Interface changes in a minibinder modeled against a bacterial YopX domain-containing protein

The starting design is a 67-residue minibinder that rests its first helix, the preceding loop and its second strand against a bacterial YopX domain-containing protein. All structures and binding outcomes described here are computed from models of the complex, not measured.

Target sequence: MLKIKDFIFQDDWGDRRSCLMFFKADREESASWAVDIGFKPGDFEGNEISPSICINPIDTDKSDVKELVGTTFSVKTVEESEEREDSFYIYENEPLIEYRIEVLDIVEAKAHIKCNGVLILDGYAEPWIEERFEIDSWIPVIESVQDWDKLAL

Starting design: MEPYIRLSYIEEMLRRNGLVSKAGELSVPEDGRVVQVRYDEEKMTVTLFVEDEDGNISEQTYPLERR

On the binder's helix, Y9 and M13 lie against target F23, and M13 extends to target I142 through V145 and to W148. Binder I10, L14, V37 and Y39 also pack on W148. Binder R15 and R16 form salt bridges with target D26 and E29, and binder R6 with target D36. Each round changes the running best, initially this design, and is compared with it.

In round 1, predicted affinity for the E2R+R6E+V37M+F49H variant goes down. No reliable pose emerges, so its contacts are unknown. Placing glutamate where binder R6 pairs with target D36, or crowding target W148 with methionine, could be responsible, but the changes cannot be separated.

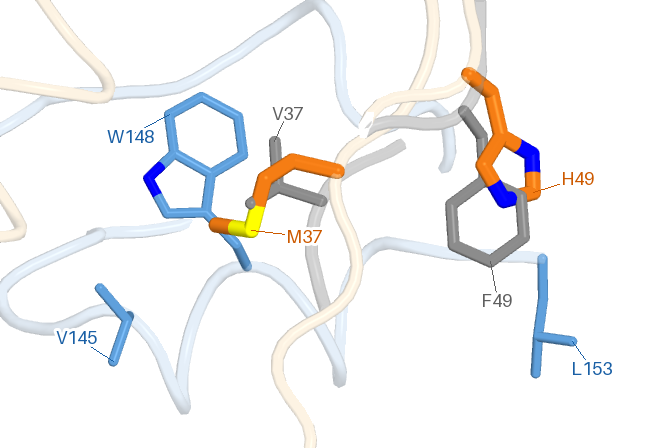
Binder changes V37M+F49H near target V145, W148 and L153, with old side chains gray, new ones orange and target residues blue. Throughout, dashed lines are the polar contacts of just the one model drawn; the text goes by what most predictions agree on, which may be fewer bonds.

Round 2 tests Y4H, and predicted affinity is flat. The binder's loop tyrosine only grazes target R17, and histidine grazes R17 and D36, so little is at stake in the exchange.

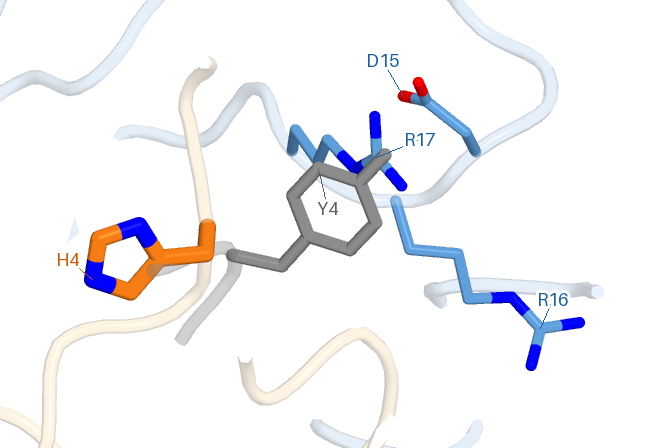
Y4H beside target D15, R16 and R17.

Introduced in round 3, E2L preserves predicted binding. Leucine packs on target R17 and S50, where glutamate has no stable contact, while binder R6 loses its salt bridge to target D36. These effects may cancel, or both may be minor.

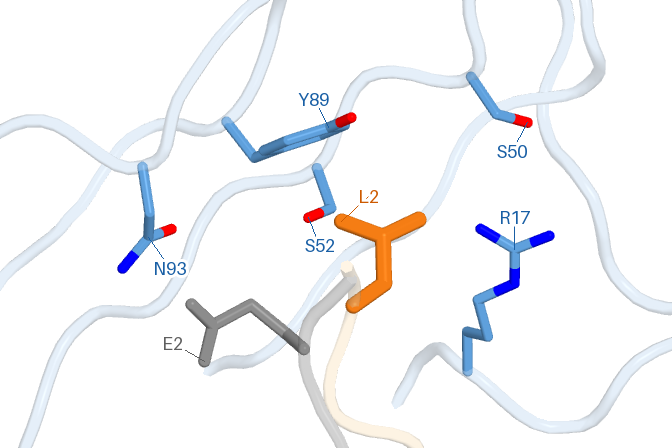
E2L with target R17, S50, S52, Y89 and N93.

In round 4, the calculations indicate that E41A is neutral toward complex formation. This loop glutamate merely brushes target Q146, and alanine makes no lasting contact, consistent with a peripheral position.

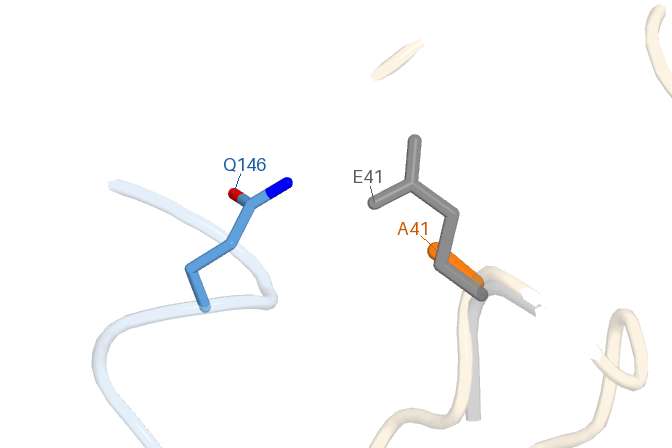
E41A near target Q146.

Predicted affinity for the R6W variant of round 5 stays about the same. Tryptophan gives up the salt bridge to target D36, the packing on C54 and the hydrogen bond to N56, and binder I5 leaves target L151. The arginine's contacts thus appear dispensable in the starting design.

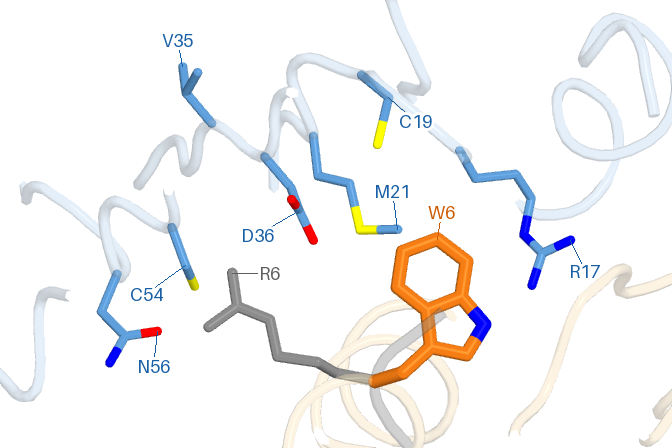
R6W with target D36, C54, N56 and their neighbors.

Round 6 combines Y4H+E12D+R16M+Q36E, and predicted affinity falls sharply, with no dependable pose. Y4H is neutral alone, which casts suspicion on the others. Binder E12 and R16 normally pack on target F23, while binder Q36 hydrogen bonds to the backbone of target W148 and L151. Glutamate cannot donate such bonds, but no single cause is established.

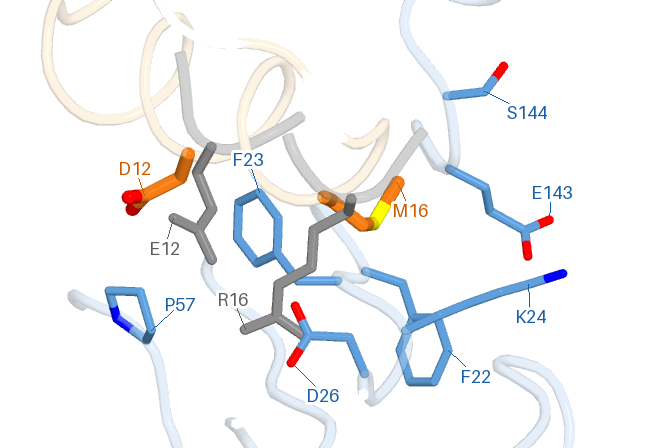
Binder changes E12D+R16M near target F23, K24, D26 and P57.

Built into the running best in round 7, Q36N+E41L loosens predicted binding, and the variant cannot be placed with confidence. The shorter asparagine may fail to reach the target backbone that binder Q36 engages. Position 41 tolerates alanine, though leucine is not tested there alone.

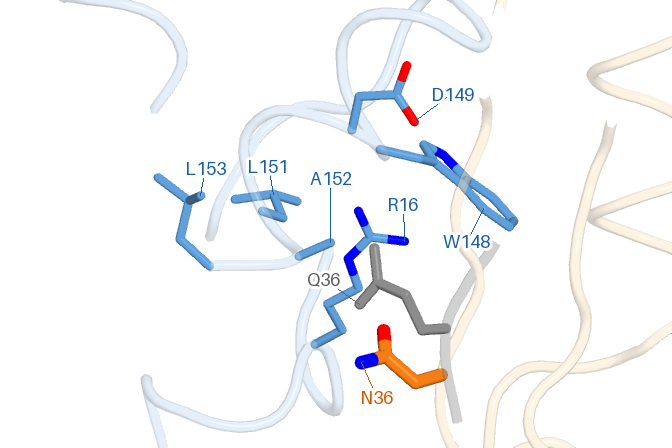
Binder change Q36N near target W148, D149, L151 and L153.

In round 8, the calculations find Y4E neutral toward complex formation. Glutamate, like tyrosine, only skims target R17, forming no salt bridge, and binder Q36 loses its hydrogen bond to target L151 at no evident cost. The running best is still the starting design.

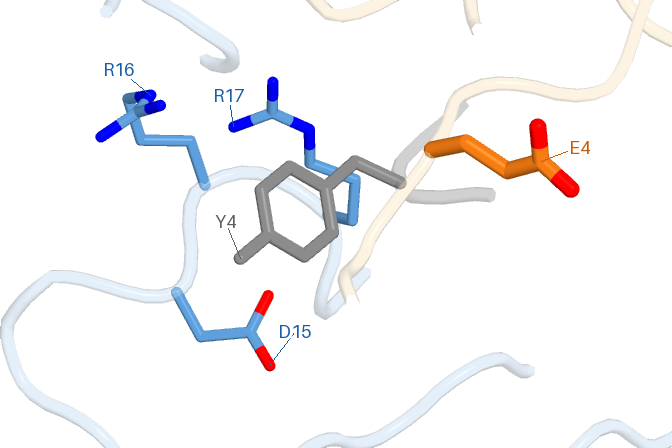
Y4E beside target D15, R16 and R17.

Predicted affinity for the M13V+L19H variant of round 9 goes down, and its pose is uncertain. Valine is probably too short to span target F23, V145 and W148 as methionine does, while histidine puts a polar ring where binder L19 meets target V145. Either could weaken this nonpolar patch.

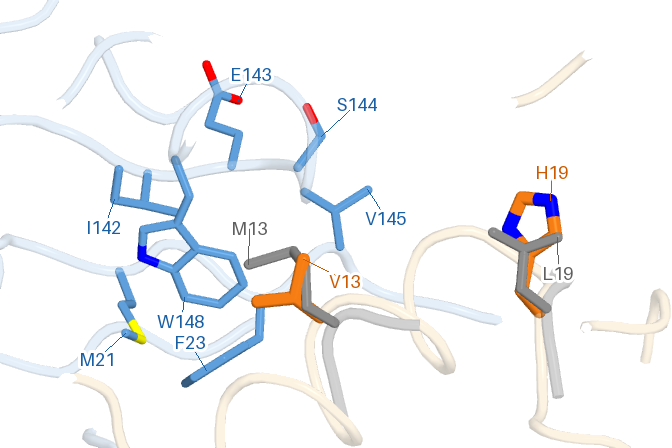
M13V+L19H with target F23, I142, V145, W148 and their neighbors.

Round 10 pairs R16V+N17M, and predicted affinity rises. Valine keeps the packing on target F23 but surrenders the arginine's backbone hydrogen bonds and its salt bridges to target D26 and E29. Methionine packs on target S144 and V145, as asparagine does. Binder I5 and Y9 now reach target W148, with I5 leaving L151, and binder L14 moves from W148 to V145, which binder L19 leaves. A less polar helix end may suit this surface, although neither change can be credited alone. Both are carried forward.

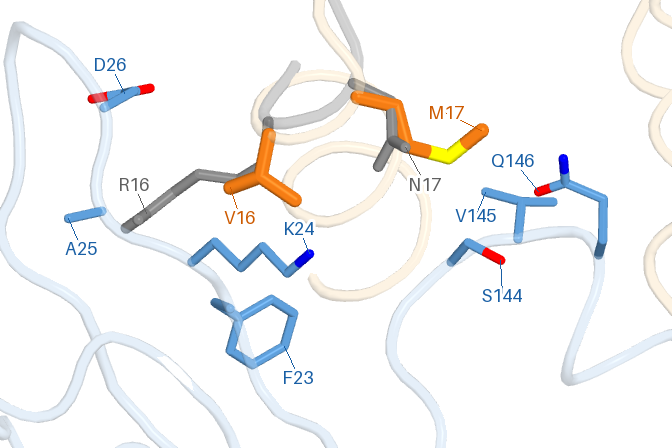
Binder changes R16V+N17M with target F23, K24, D26, S144 and V145.

Added to that design in round 11, Y9N tightens predicted binding and is kept. Asparagine retains the packing on target M21, F23 and W148 but loses A34, P57 and the hydrogen bond to N56. The contacts do not explain the gain, though a smaller residue might let the helix settle more comfortably.

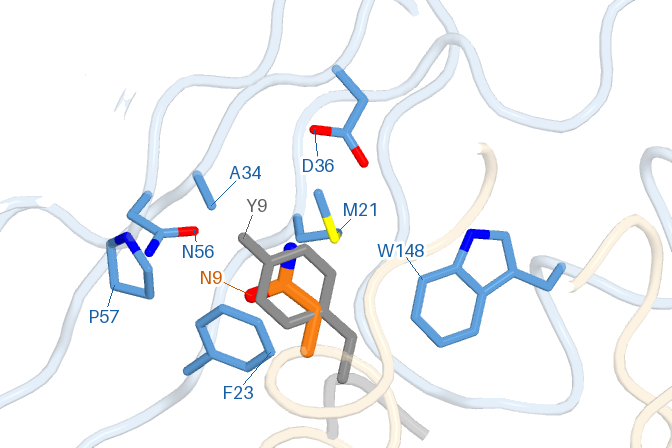
Y9N with target M21, F23, A34, N56, P57 and W148.

In round 12, the calculations indicate that P3V favors complex formation, and it joins the running best. The binder's loop proline packs on target N93, whereas valine packs on target D36, G38 and S52. Removing proline frees the backbone and restores an amide hydrogen, which may help the loop lie along the target's strands.

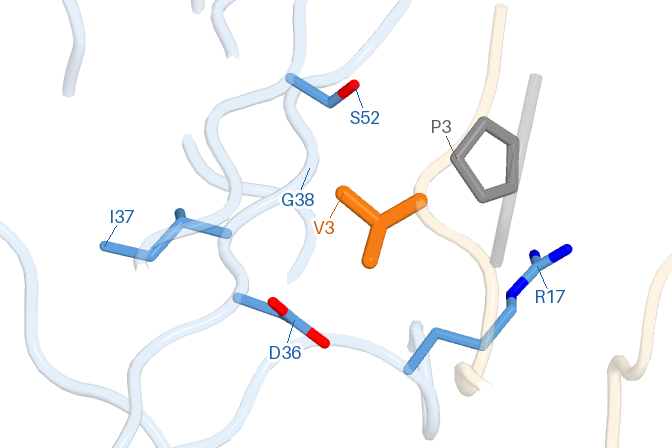
P3V with target R17, D36, I37, G38 and S52, the old binder superimposed on the new pose.

Predicted affinity for the V3D variant of round 13 is essentially unchanged. Aspartate trades valine's packing for glancing contact with target S52, C54 and N93. Binder Y4 gains packing on target R17 and binder R6 hydrogen bonds to target E85 and S87, while binder V16 loses target K24 and binder R67 loses a salt bridge to target D26. The earlier gain may therefore owe more to removing proline than to valine itself. Valine stays.

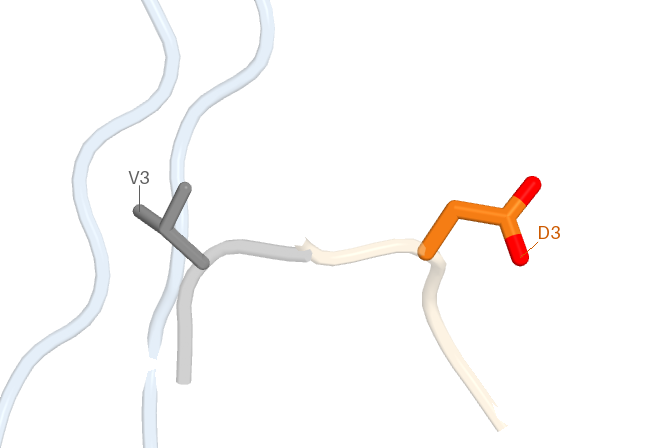
V3D, the old binder superimposed on the new pose, with no target residue close enough to draw.

Round 14 tests L14R, and predicted affinity drops steeply, leaving no credible pose. This helix leucine packs on target V145 in the running best and on W148 at the start. A long, charged side chain is presumably hard to bury there, and it may also disturb the binder's own packing.

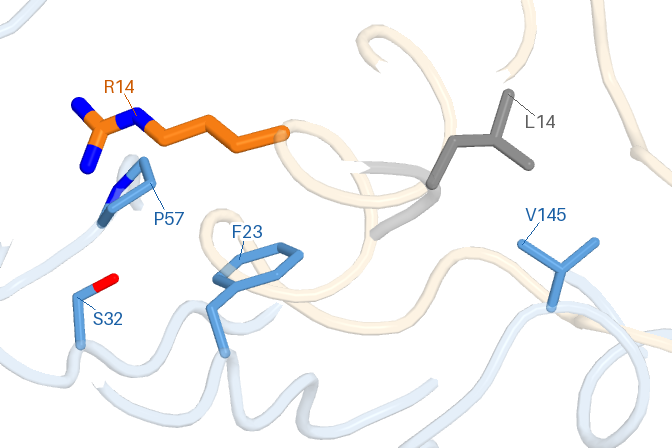
L14R with target F23, S32, P57 and V145, the variant superimposed on the earlier design's pose.

Introduced in round 15, M1P+M13Y+V16A+Y39F greatly loosens predicted binding, again without a trustworthy pose. Tyrosine may be too bulky for the site that binder M13 fills, and alanine offers less surface to target F23 and K24. Binder M1 on target Y89 and binder Y39 on target V145 and Q146 change as well, so the cause is unresolved.

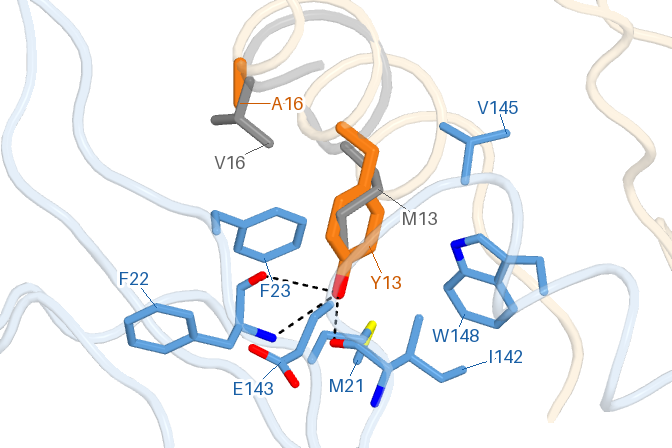
M13Y+V16A with target M21, F23, I142, V145 and W148.

In round 16, the calculations indicate that R6Y disfavors complex formation. Tyrosine packs on target D36 and C54 but loses the arginine's hydrogen bond to N56, and binder V3 leaves target G38. Since tryptophan is tolerated in the starting design, any cost of a ring or of losing that bond seems to depend on the intervening changes.

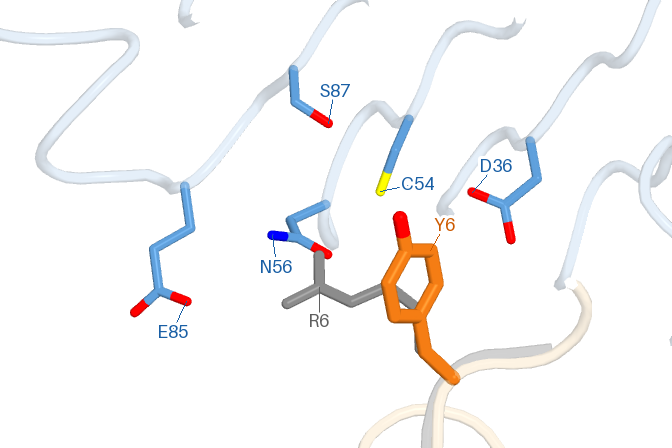
R6Y with target D36, C54, N56, E85 and S87.

Predicted affinity for the M1S+R6K+R33Q+Q36G variant of round 17 goes up, and it becomes the running best. Serine meets target D15 in place of methionine's contact with Y89. Lysine keeps the hydrogen bond to target N56 and adds packing on C54. Binder position 33 has no stable target contact either way. Glycine gives up the hydrogen bond that binder Q36 by now makes to target D149 and only grazes L153, so glutamine is evidently not essential. Binder I5, L14 and L19 regain target L151, W148 and V145, respectively, while binder V3 leaves target D36, G38 and S52. The gain belongs to the set as a whole.

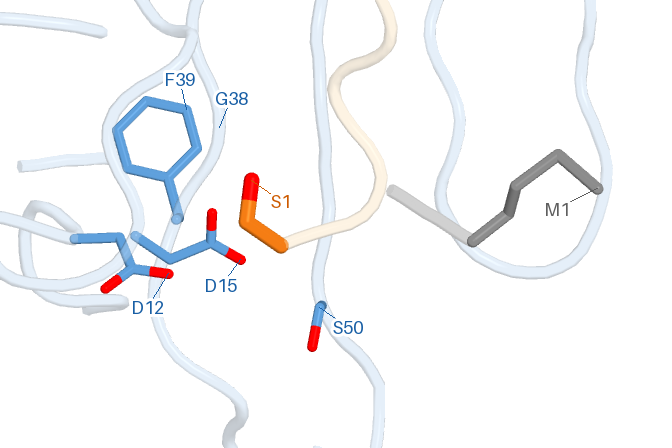
M1S with target D12, D15, G38, F39 and S50, the old binder superimposed on the new pose.

Round 18 combines E2L+E12K+V37A+Y39W, and predicted affinity is far lower. Leucine makes no stable contact. Lysine replaces a like-charge approach to target E29 with a salt bridge, keeping F23 and adding P57, and binder R15 pairs with target E28. However, alanine only brushes target W148, tryptophan loses the tyrosine's contact with it, and binder L14 shifts from W148 to V145. Binder I5 moves from target L151 onto W148, and binder L19 leaves V145. Poorer packing around W148 plausibly outweighs the improved charge pairing, though no change is isolated.

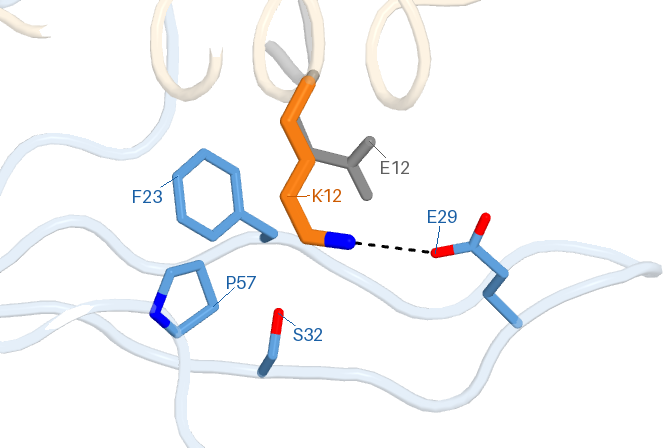
E12K with target F23, E29, S32 and P57.

The best design overall is that of round 17, carrying M1S+P3V+R6K+Y9N+R16V+N17M+R33Q+Q36G. Its interface is modeled with confidence, and it is predicted to bind far better than the starting design.

Final design: SEVYIKLSNIEEMLRVMGLVSKAGELSVPEDGQVVGVRYDEEKMTVTLFVEDEDGNISEQTYPLERR

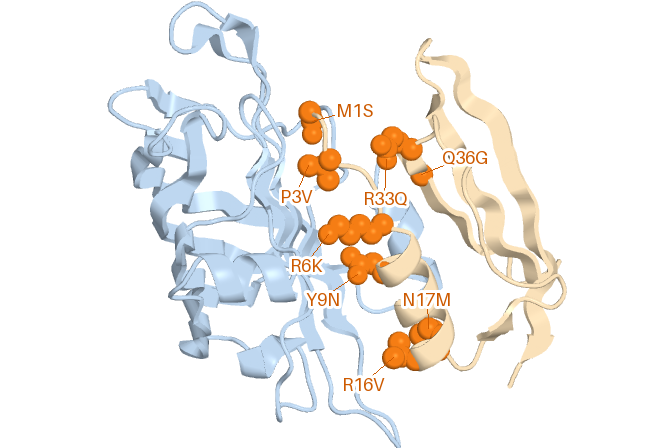
The whole final complex, with the target pale blue, the binder pale orange and side chains that differ from the start as orange spheres.

Against this target, the predictions favor nonpolar coverage of F23, V145 and W148. Binder M13 spans this patch, binder I10, L14, V37, Y39 and V46 pack on W148, and binder M17 and L19 cover V145. Leucine at 14 has the most direct support, while the case for M13, L19, V37 and Y39 rests on combined changes. The modeled helix does better with asparagine than tyrosine at 9, and with valine and methionine together at 16 and 17.

Around the patch, the final model pairs binder R15 with target D26 and E29, and binder R38 with target D149, although neither arginine is tested. In the binder's opening loop, the predictions favor valine or aspartate over proline at 3 and, in the later designs, a flexible basic residue at 6 that reaches target N56. Positions 2, 4 and 41 accept the single changes tried. The predictions argue against arginine at 14 and tyrosine at 6 and, less certainly, against resizing M13 or trading packing on target W148 for additional salt bridges.